# Refining a minibinder against the TFIIS central domain of Death-inducer obliterator 1

Target, the TFIIS central domain of mouse Death-inducer obliterator 1: IRQNIRRSLKEILWKRVNDSDDLIMTENEVGKIALHIEKEMFNLFQVTDNRYKSKYRSIMFNLKDPKNQGLFHRVLREEISLAKLVRMKPEELVSKELSMWTEKPTKSVIESRTKLLNESK

Starting binder, 66 residues: GNSNGSSYSYADIFDSEAEFKEYLNRTQQALYQRIRERFGASGDEEEIRRAREAVRRYFREKLRNF

A model of the two together, with the target as the first chain:
Amino acid sequence: IRQNIRRSLKEILWKRVNDSDDLIMTENEVGKIALHIEKEMFNLFQVTDNRYKSKYRSIMFNLKDPKNQGLFHRVLREEISLAKLVRMKPEELVSKELSMWTEKPTKSVIESRTKLLNESK
Amino acid sequence: GNSNGSSYSYADIFDSEAEFKEYLNRTQQALYQRIRERFGASGDEEEIRRAREAVRRYFREKLRNF
């Protein structure tokens, strides 16, 4: 079960690397990331129950989405903590374009985002 | 659509079409709730309506990829 999920994660990530012109990674490096994602999911739930499977599905759904360019880049370049990745809710994993439709910024939201951007500099 | 030679399906991730539809609906409702929370204090009704329509269109399209 865990092995099948590791294989599925590696396969989609490897496909995205091969479809990308600007990601230079070996299959072994991609496999290590896939392994790490699965280990973080197991660490979070400690069992392979419906919560573990639901998290797997949410991550796979968004890694397979052709319109979600940002998630697989952040994952493969390790720009997002994999511990954080497995804690994200489905609505937080959607493409940036869809997220911007759901988060029409007010001035207070813009101020919060500006503070976060300054931290990331 | 414009699949651009990319062939993908969600049937190998979800146990059934019913589970896939439930996932889509649950995620869609969570995004609707996020819209309500973010816009509710200063809400522009037209902007809320456009945001909900964009979410609905996205998930309707995803349903076709099971």

The binder lays a loop and two helices across a mostly helical site. The loop meets the target's basic R57 and K64, while the helices run from target F61 past P90 and E91 to W101.

Every structure and change in binding here is computed rather than measured. Each step mutates the best design so far, called the template.

## Step 1: F39K+A54N

Binder F39, in helix 1, rests against target E103 and K104, and binder A54, in helix 2, against target W101. When F39K+A54N is modeled, the complex is about as stable as before, so the template stands.

K39 hydrogen-bonds to the E103 backbone but sits near target R113, where repulsion may offset the gain. N54 still touches W101.

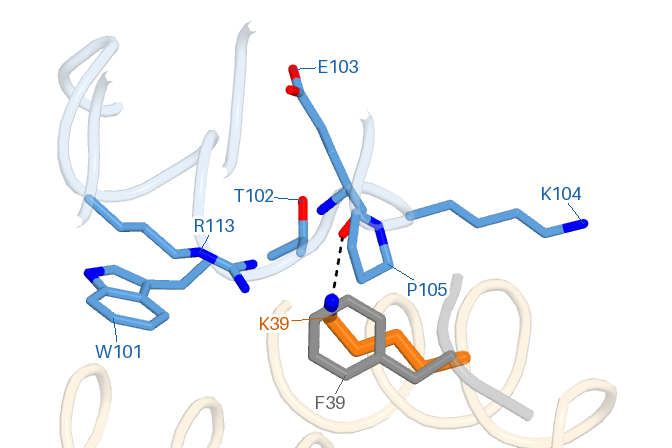
F39K, with the old side chain gray, the new one orange, and target residues including E103, K104 and R113 blue. Dashes in these pictures mark polar contacts in a single prediction; the discussion ignores those that don't recur across predictions.

## Step 2: S6Q

Binder S6 lies in the loop, with no lasting target contact. S6Q is flagged as probably indistinguishable from the template in predicted binding and is set aside.

Glutamine finds no steady partner either, which may explain the indifference.

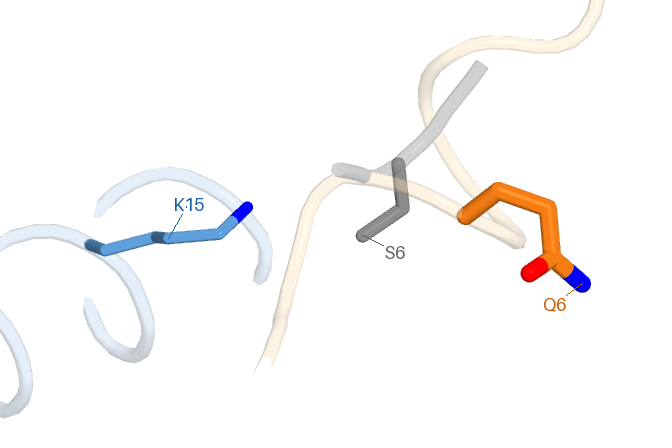
S6Q with target K15.

## Step 3: E47Q

Binder E47, in helix 2, has no regular partner on the target. For the E47Q variant, predicted affinity stays about level, and the template is unchanged.

Q47 only grazes target P105 and R113, so removing the charge seems to matter little by itself.

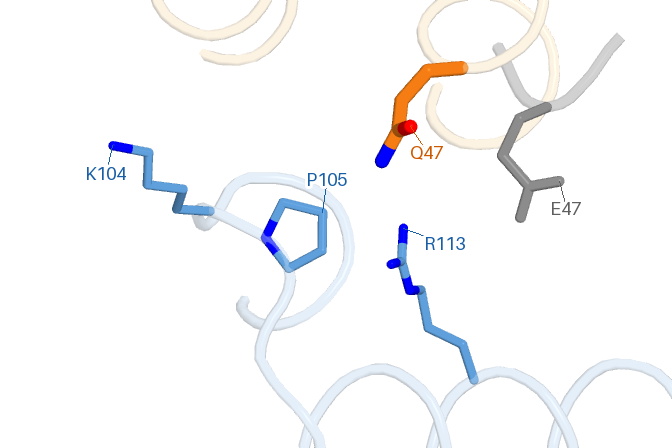
E47Q with target K104, P105 and R113.

## Step 4: E19D+E47Q

E47Q returns alongside a mutation of binder E19, which forms a salt bridge from helix 1 to target R57. When the pair is modeled, the complex is slightly stabilized, and both mutations enter the template.

The shorter D19 loses the bridge, Q47 brushes target W101, and binder R34 switches its salt bridge from target E103 to E91. Since E47Q alone is neutral, the gain probably comes from E19D or the combination, though the local contacts do not explain it.

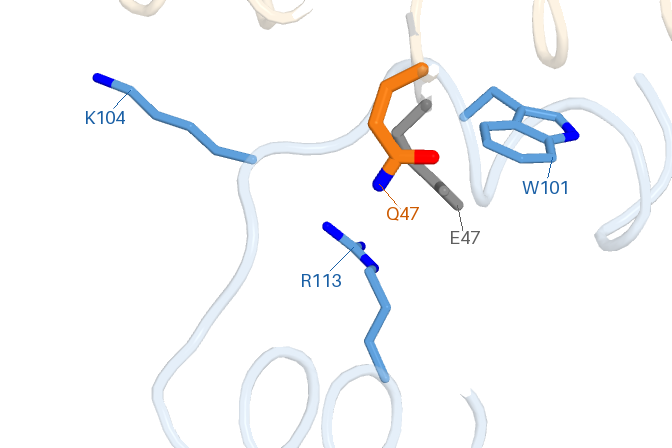
E47Q with target W101, K104 and R113.

## Step 5: F39L

In this template, binder F39 leans on target W101. F39L is flagged as probably equivalent in predicted binding and is not kept.

Leucine only skims target W101, P105 and R113, suggesting that the aromatic ring at position 39 contributes little.

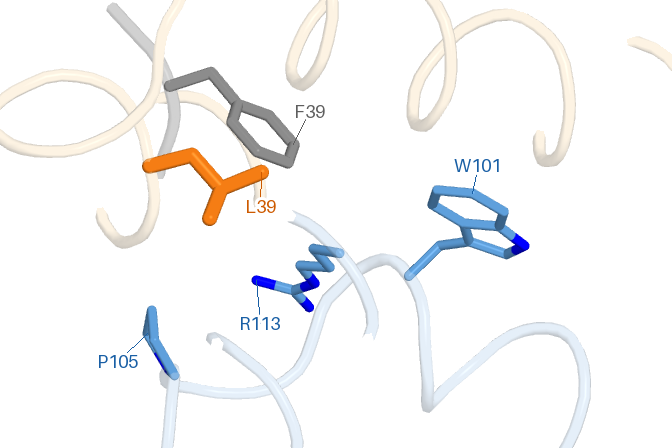
F39L with target W101, P105 and R113.

## Step 6: S9K+Y23L

Binder S9, in the loop, makes a backbone hydrogen bond to target K64, while Y23 in helix 1 covers target S58, F61 and P90. For this variant, predicted affinity holds roughly steady, so the template stays.

K9 keeps the bond, which needs no particular side chain. L23 trades P90 for target R57 but still covers S58 and F61, perhaps preserving enough hydrophobic contact.

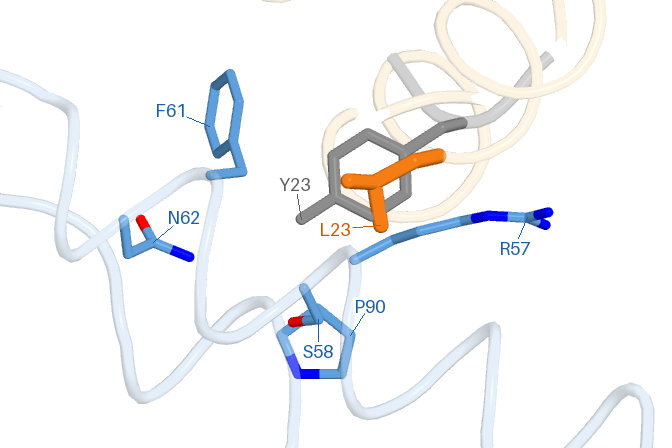
Y23L with target R57, S58, F61 and P90.

## Step 7: A51G

Binder A51, in helix 2, sits against target W101. When A51G is modeled, the complex is stabilized, and the mutation is carried forward.

Glycine hardly touches W101, but binder I35 now reaches the ring. Although glycine usually costs helix stability, removing a methyl group may let the bulky tryptophan settle between the binder's helices.

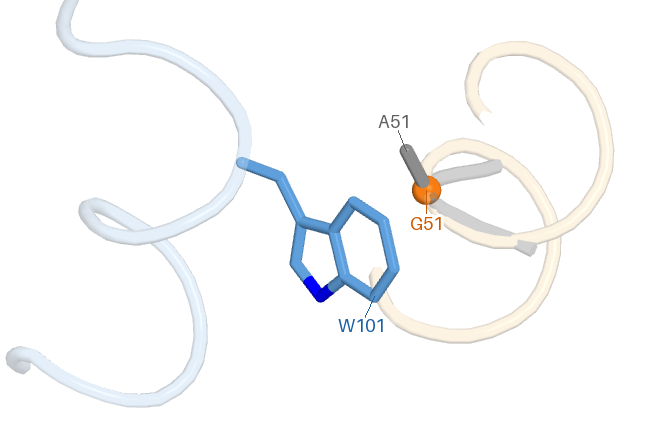
A51G with target W101.

## Step 8: Y23M+R38Q

Binder Y23 contacts target S58, F61 and P90. Farther along helix 1, R38 lies along target W101 to K104 and hydrogen-bonds to the backbone of M100, W101 and E103. The pair is flagged as probably looser than the template in the prediction and is dropped.

M23 touches target R57 and F61, and Q38 bonds only to the backbone of target T102. Glutamine lacks arginine's reach and array of hydrogen-bond donors, a plausible cause, although Y23M may share responsibility.

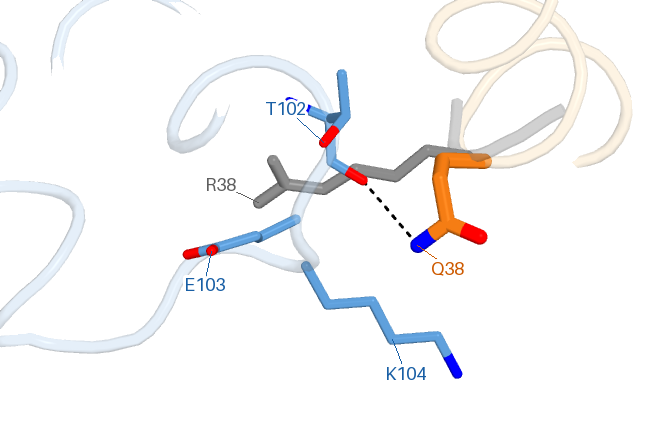
R38Q with target T102, E103 and K104, the old binder overlaid on the new pose.

## Step 9: I13M

Binder I13, in the loop, nestles among target R57, M60 and K64, its backbone hydrogen-bonded to R57. For the I13M variant, predicted affinity falls sharply, and isoleucine stays.

Methionine keeps these contacts and adds target F61, but binder D15 loses its salt bridge to R57 and binder Y23 leaves target P90. The longer, more flexible side chain may unsettle its neighbors.

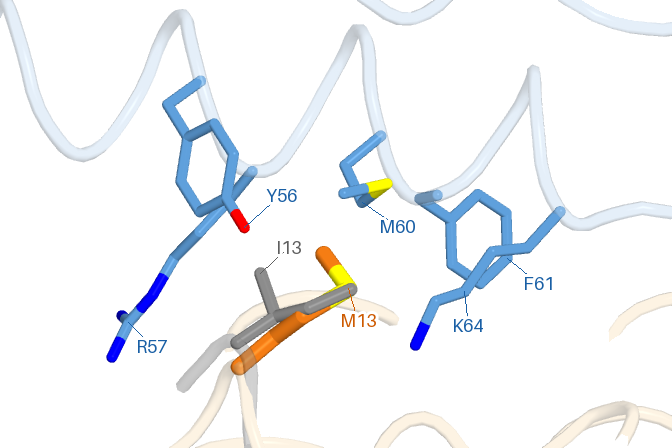
I13M with target R57, M60, F61 and K64.

## Step 10: R50M

Binder R50, in helix 2, lies against target W101. When R50M is modeled, the complex is essentially unaffected, so R50 remains.

Methionine meets the same ring, suggesting that this contact needs a long side chain more than a charge.

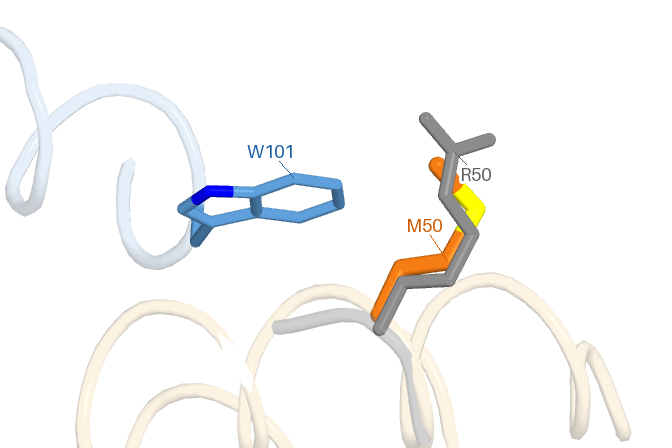
R50M with target W101.

## Step 11: D12P

Binder D12, in the loop, forms a salt bridge with target K64. D12P is flagged for probably weaker predicted binding and is discarded.

Proline makes no steady contact, and binder Y10 loses its hydrogen bond to the backbone of target F61. The salt bridge also disappears in step 5 without evident cost, so proline's constraint on the loop is the likelier cause.

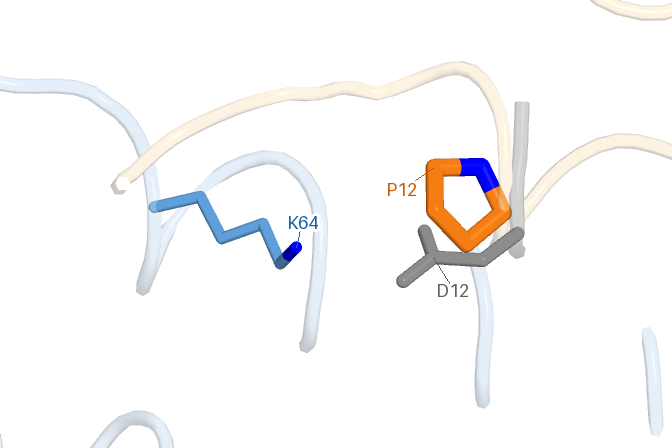
D12P with target K64.

## Step 12: A54V

Binder A54 presents a methyl group to target W101. For the A54V variant, predicted affinity rises slightly, and valine joins the template.

V54 touches the same tryptophan, perhaps covering a little more of its nonpolar surface.

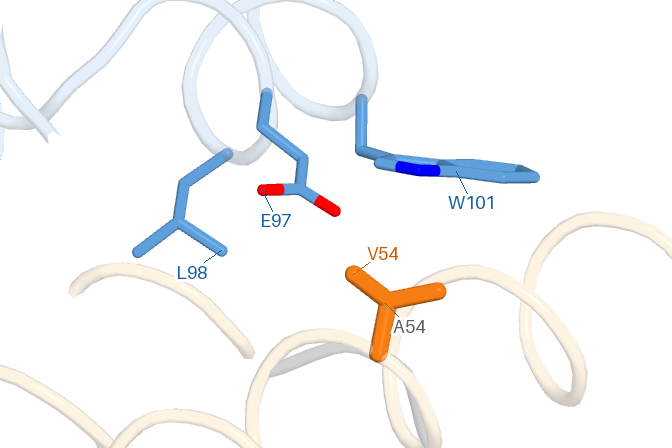
A54V with target E97, L98 and W101.

## Step 13: E17L

Binder E17, in helix 1, makes no sustained contact with the target. When E17L is modeled, the stability of the complex barely changes, and the template stands.

Leucine does not engage the target either, so its hydrophobic surface presumably goes unused.

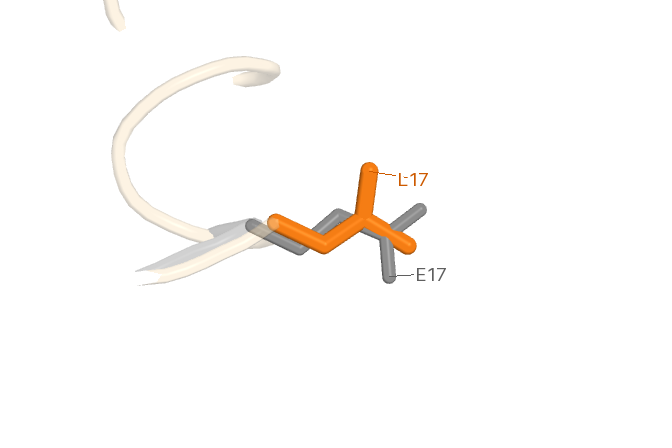
E17L, with no target residue close enough to draw.

## Step 14: N65H

Binder N65 sits in the C-terminal tail, without a steady target partner. N65H is flagged as probably tighter in predicted binding and becomes part of the template.

Histidine also lacks a partner, and binder K62 loses its packing against target D65. The contacts do not explain this gain.

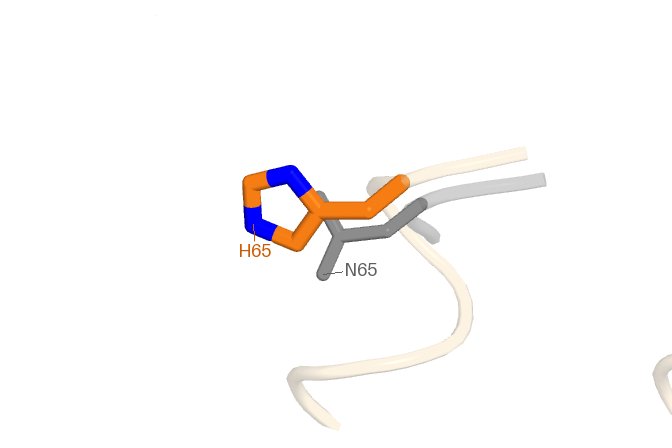
N65H, with no target residue near enough to show.

## Step 15: A30N

Binder A30, in helix 1, touches target E91. For the A30N variant, predicted affinity stays about level, and alanine is retained.

Asparagine adds a hydrogen bond to E91, which may merely replace bonds that both groups would make with water.

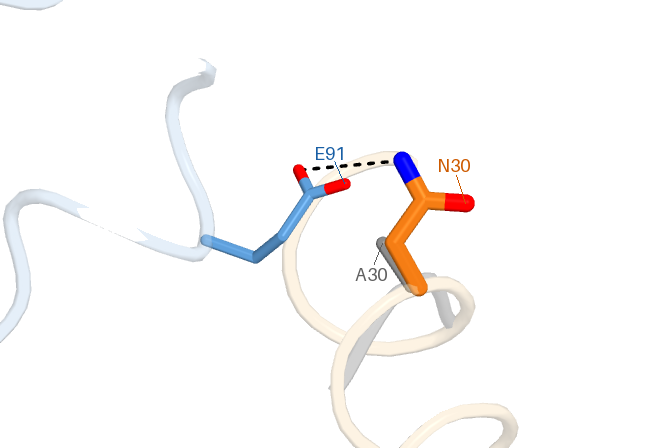
A30N with target E91.

## Step 16: V54A

Binder V54 now contacts target E97 and W101. When the reversal to alanine is modeled, the complex is largely unaffected, so the template keeps valine.

A54 gives up E97 but holds W101. Together with step 12, this suggests that any advantage of valine is marginal.

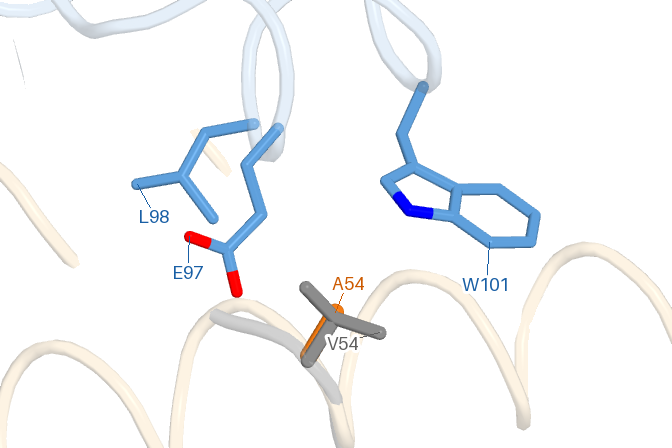
V54A with target E97, L98 and W101.

## Step 17: Y8V+L24A

Binder Y8, in the loop, rests on target P66, and L24 in helix 1 on target F61. The pair is flagged as probably far looser in the prediction and is rejected.

V8 still reaches P66, but A24 falls short of F61, and binder Y10 loses its hydrogen bond to the F61 backbone. Disrupted packing around F61 is a likely cause, though neither mutation is tested alone.

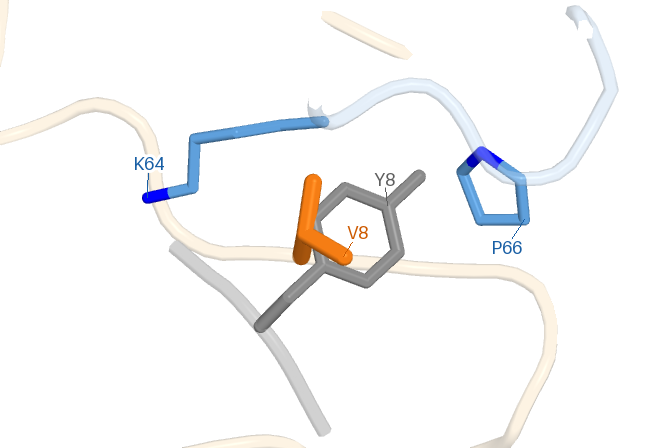
Y8V with target K64 and P66.

## Step 18: Y10T+D15E

In the binder's loop, Y10 lies against target F61 and K64 and bonds to the F61 backbone, while D15 pairs with target R57. For this variant, predicted affinity drops steeply, and the template is unchanged.

E15 preserves the salt bridge, whereas T10 touches only F61 and lacks the hydrogen bond. Threonine is probably too short to replace tyrosine, but a cost from D15E cannot be excluded.

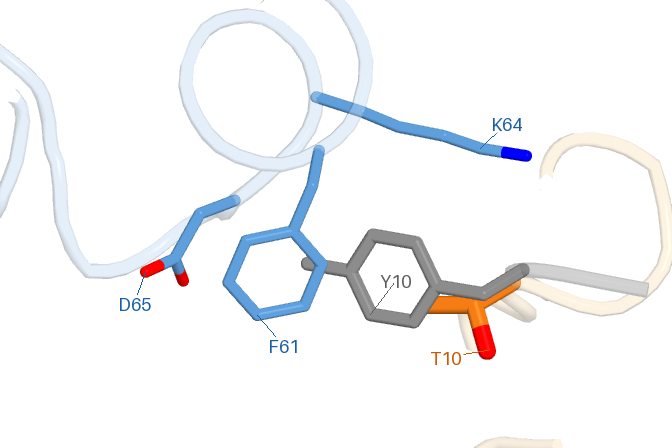
Y10T with target F61, K64 and D65.

## The final design: E19D+E47Q+A51G+A54V+N65H

The best design overall carries these five mutations: GNSNGSSYSYADIFDSEADFKEYLNRTQQALYQRIRERFGASGDEEQIRRGREVVRRYFREKLRHF

It is predicted to bind far better than the starting design, and its interface is modeled with confidence.

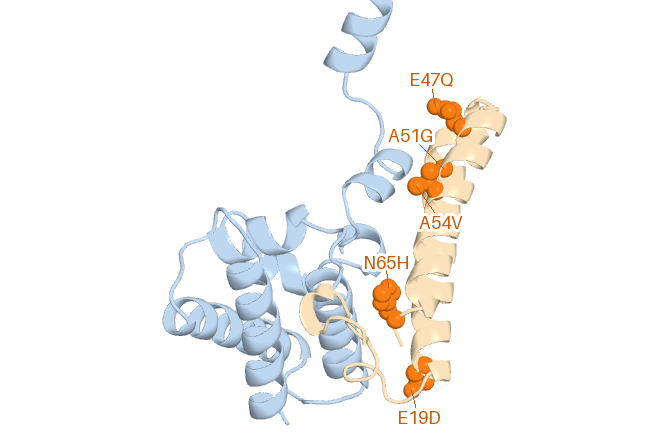
The final complex, with the target pale blue, the binder pale orange and the mutated side chains as orange spheres.

## What this target wants from a binder

The predictions favor surrounding target F61 with aromatic and hydrophobic side chains, here binder Y10, F20, Y23, L24 and Y58. Tyrosine at position 10 offers both packing and a hydrogen bond to the target backbone, and every variant that loses that bond fares worse. Nearby, isoleucine is favored over methionine at position 13, and acidic D15 complements target R57.

Around target W101, the predictions favor room at binder position 51, a compact residue such as valine or alanine at 54, and nonpolar contact from I35. Binder R38 appears well suited to the adjoining target backbone, while the basic R34 and K62 pair with the target's acids, R34 with E91 and E92 and K62 with D65. Histidine at binder position 65 is favored for reasons the contacts leave open.

The predictions argue against proline at binder position 12 and, less certainly because those mutations come in pairs, against shortening Y10, L24 or R38. An added contact is not enough by itself: A30N gains a hydrogen bond to no predicted benefit, and I13M gains packing while predicted binding falls sharply.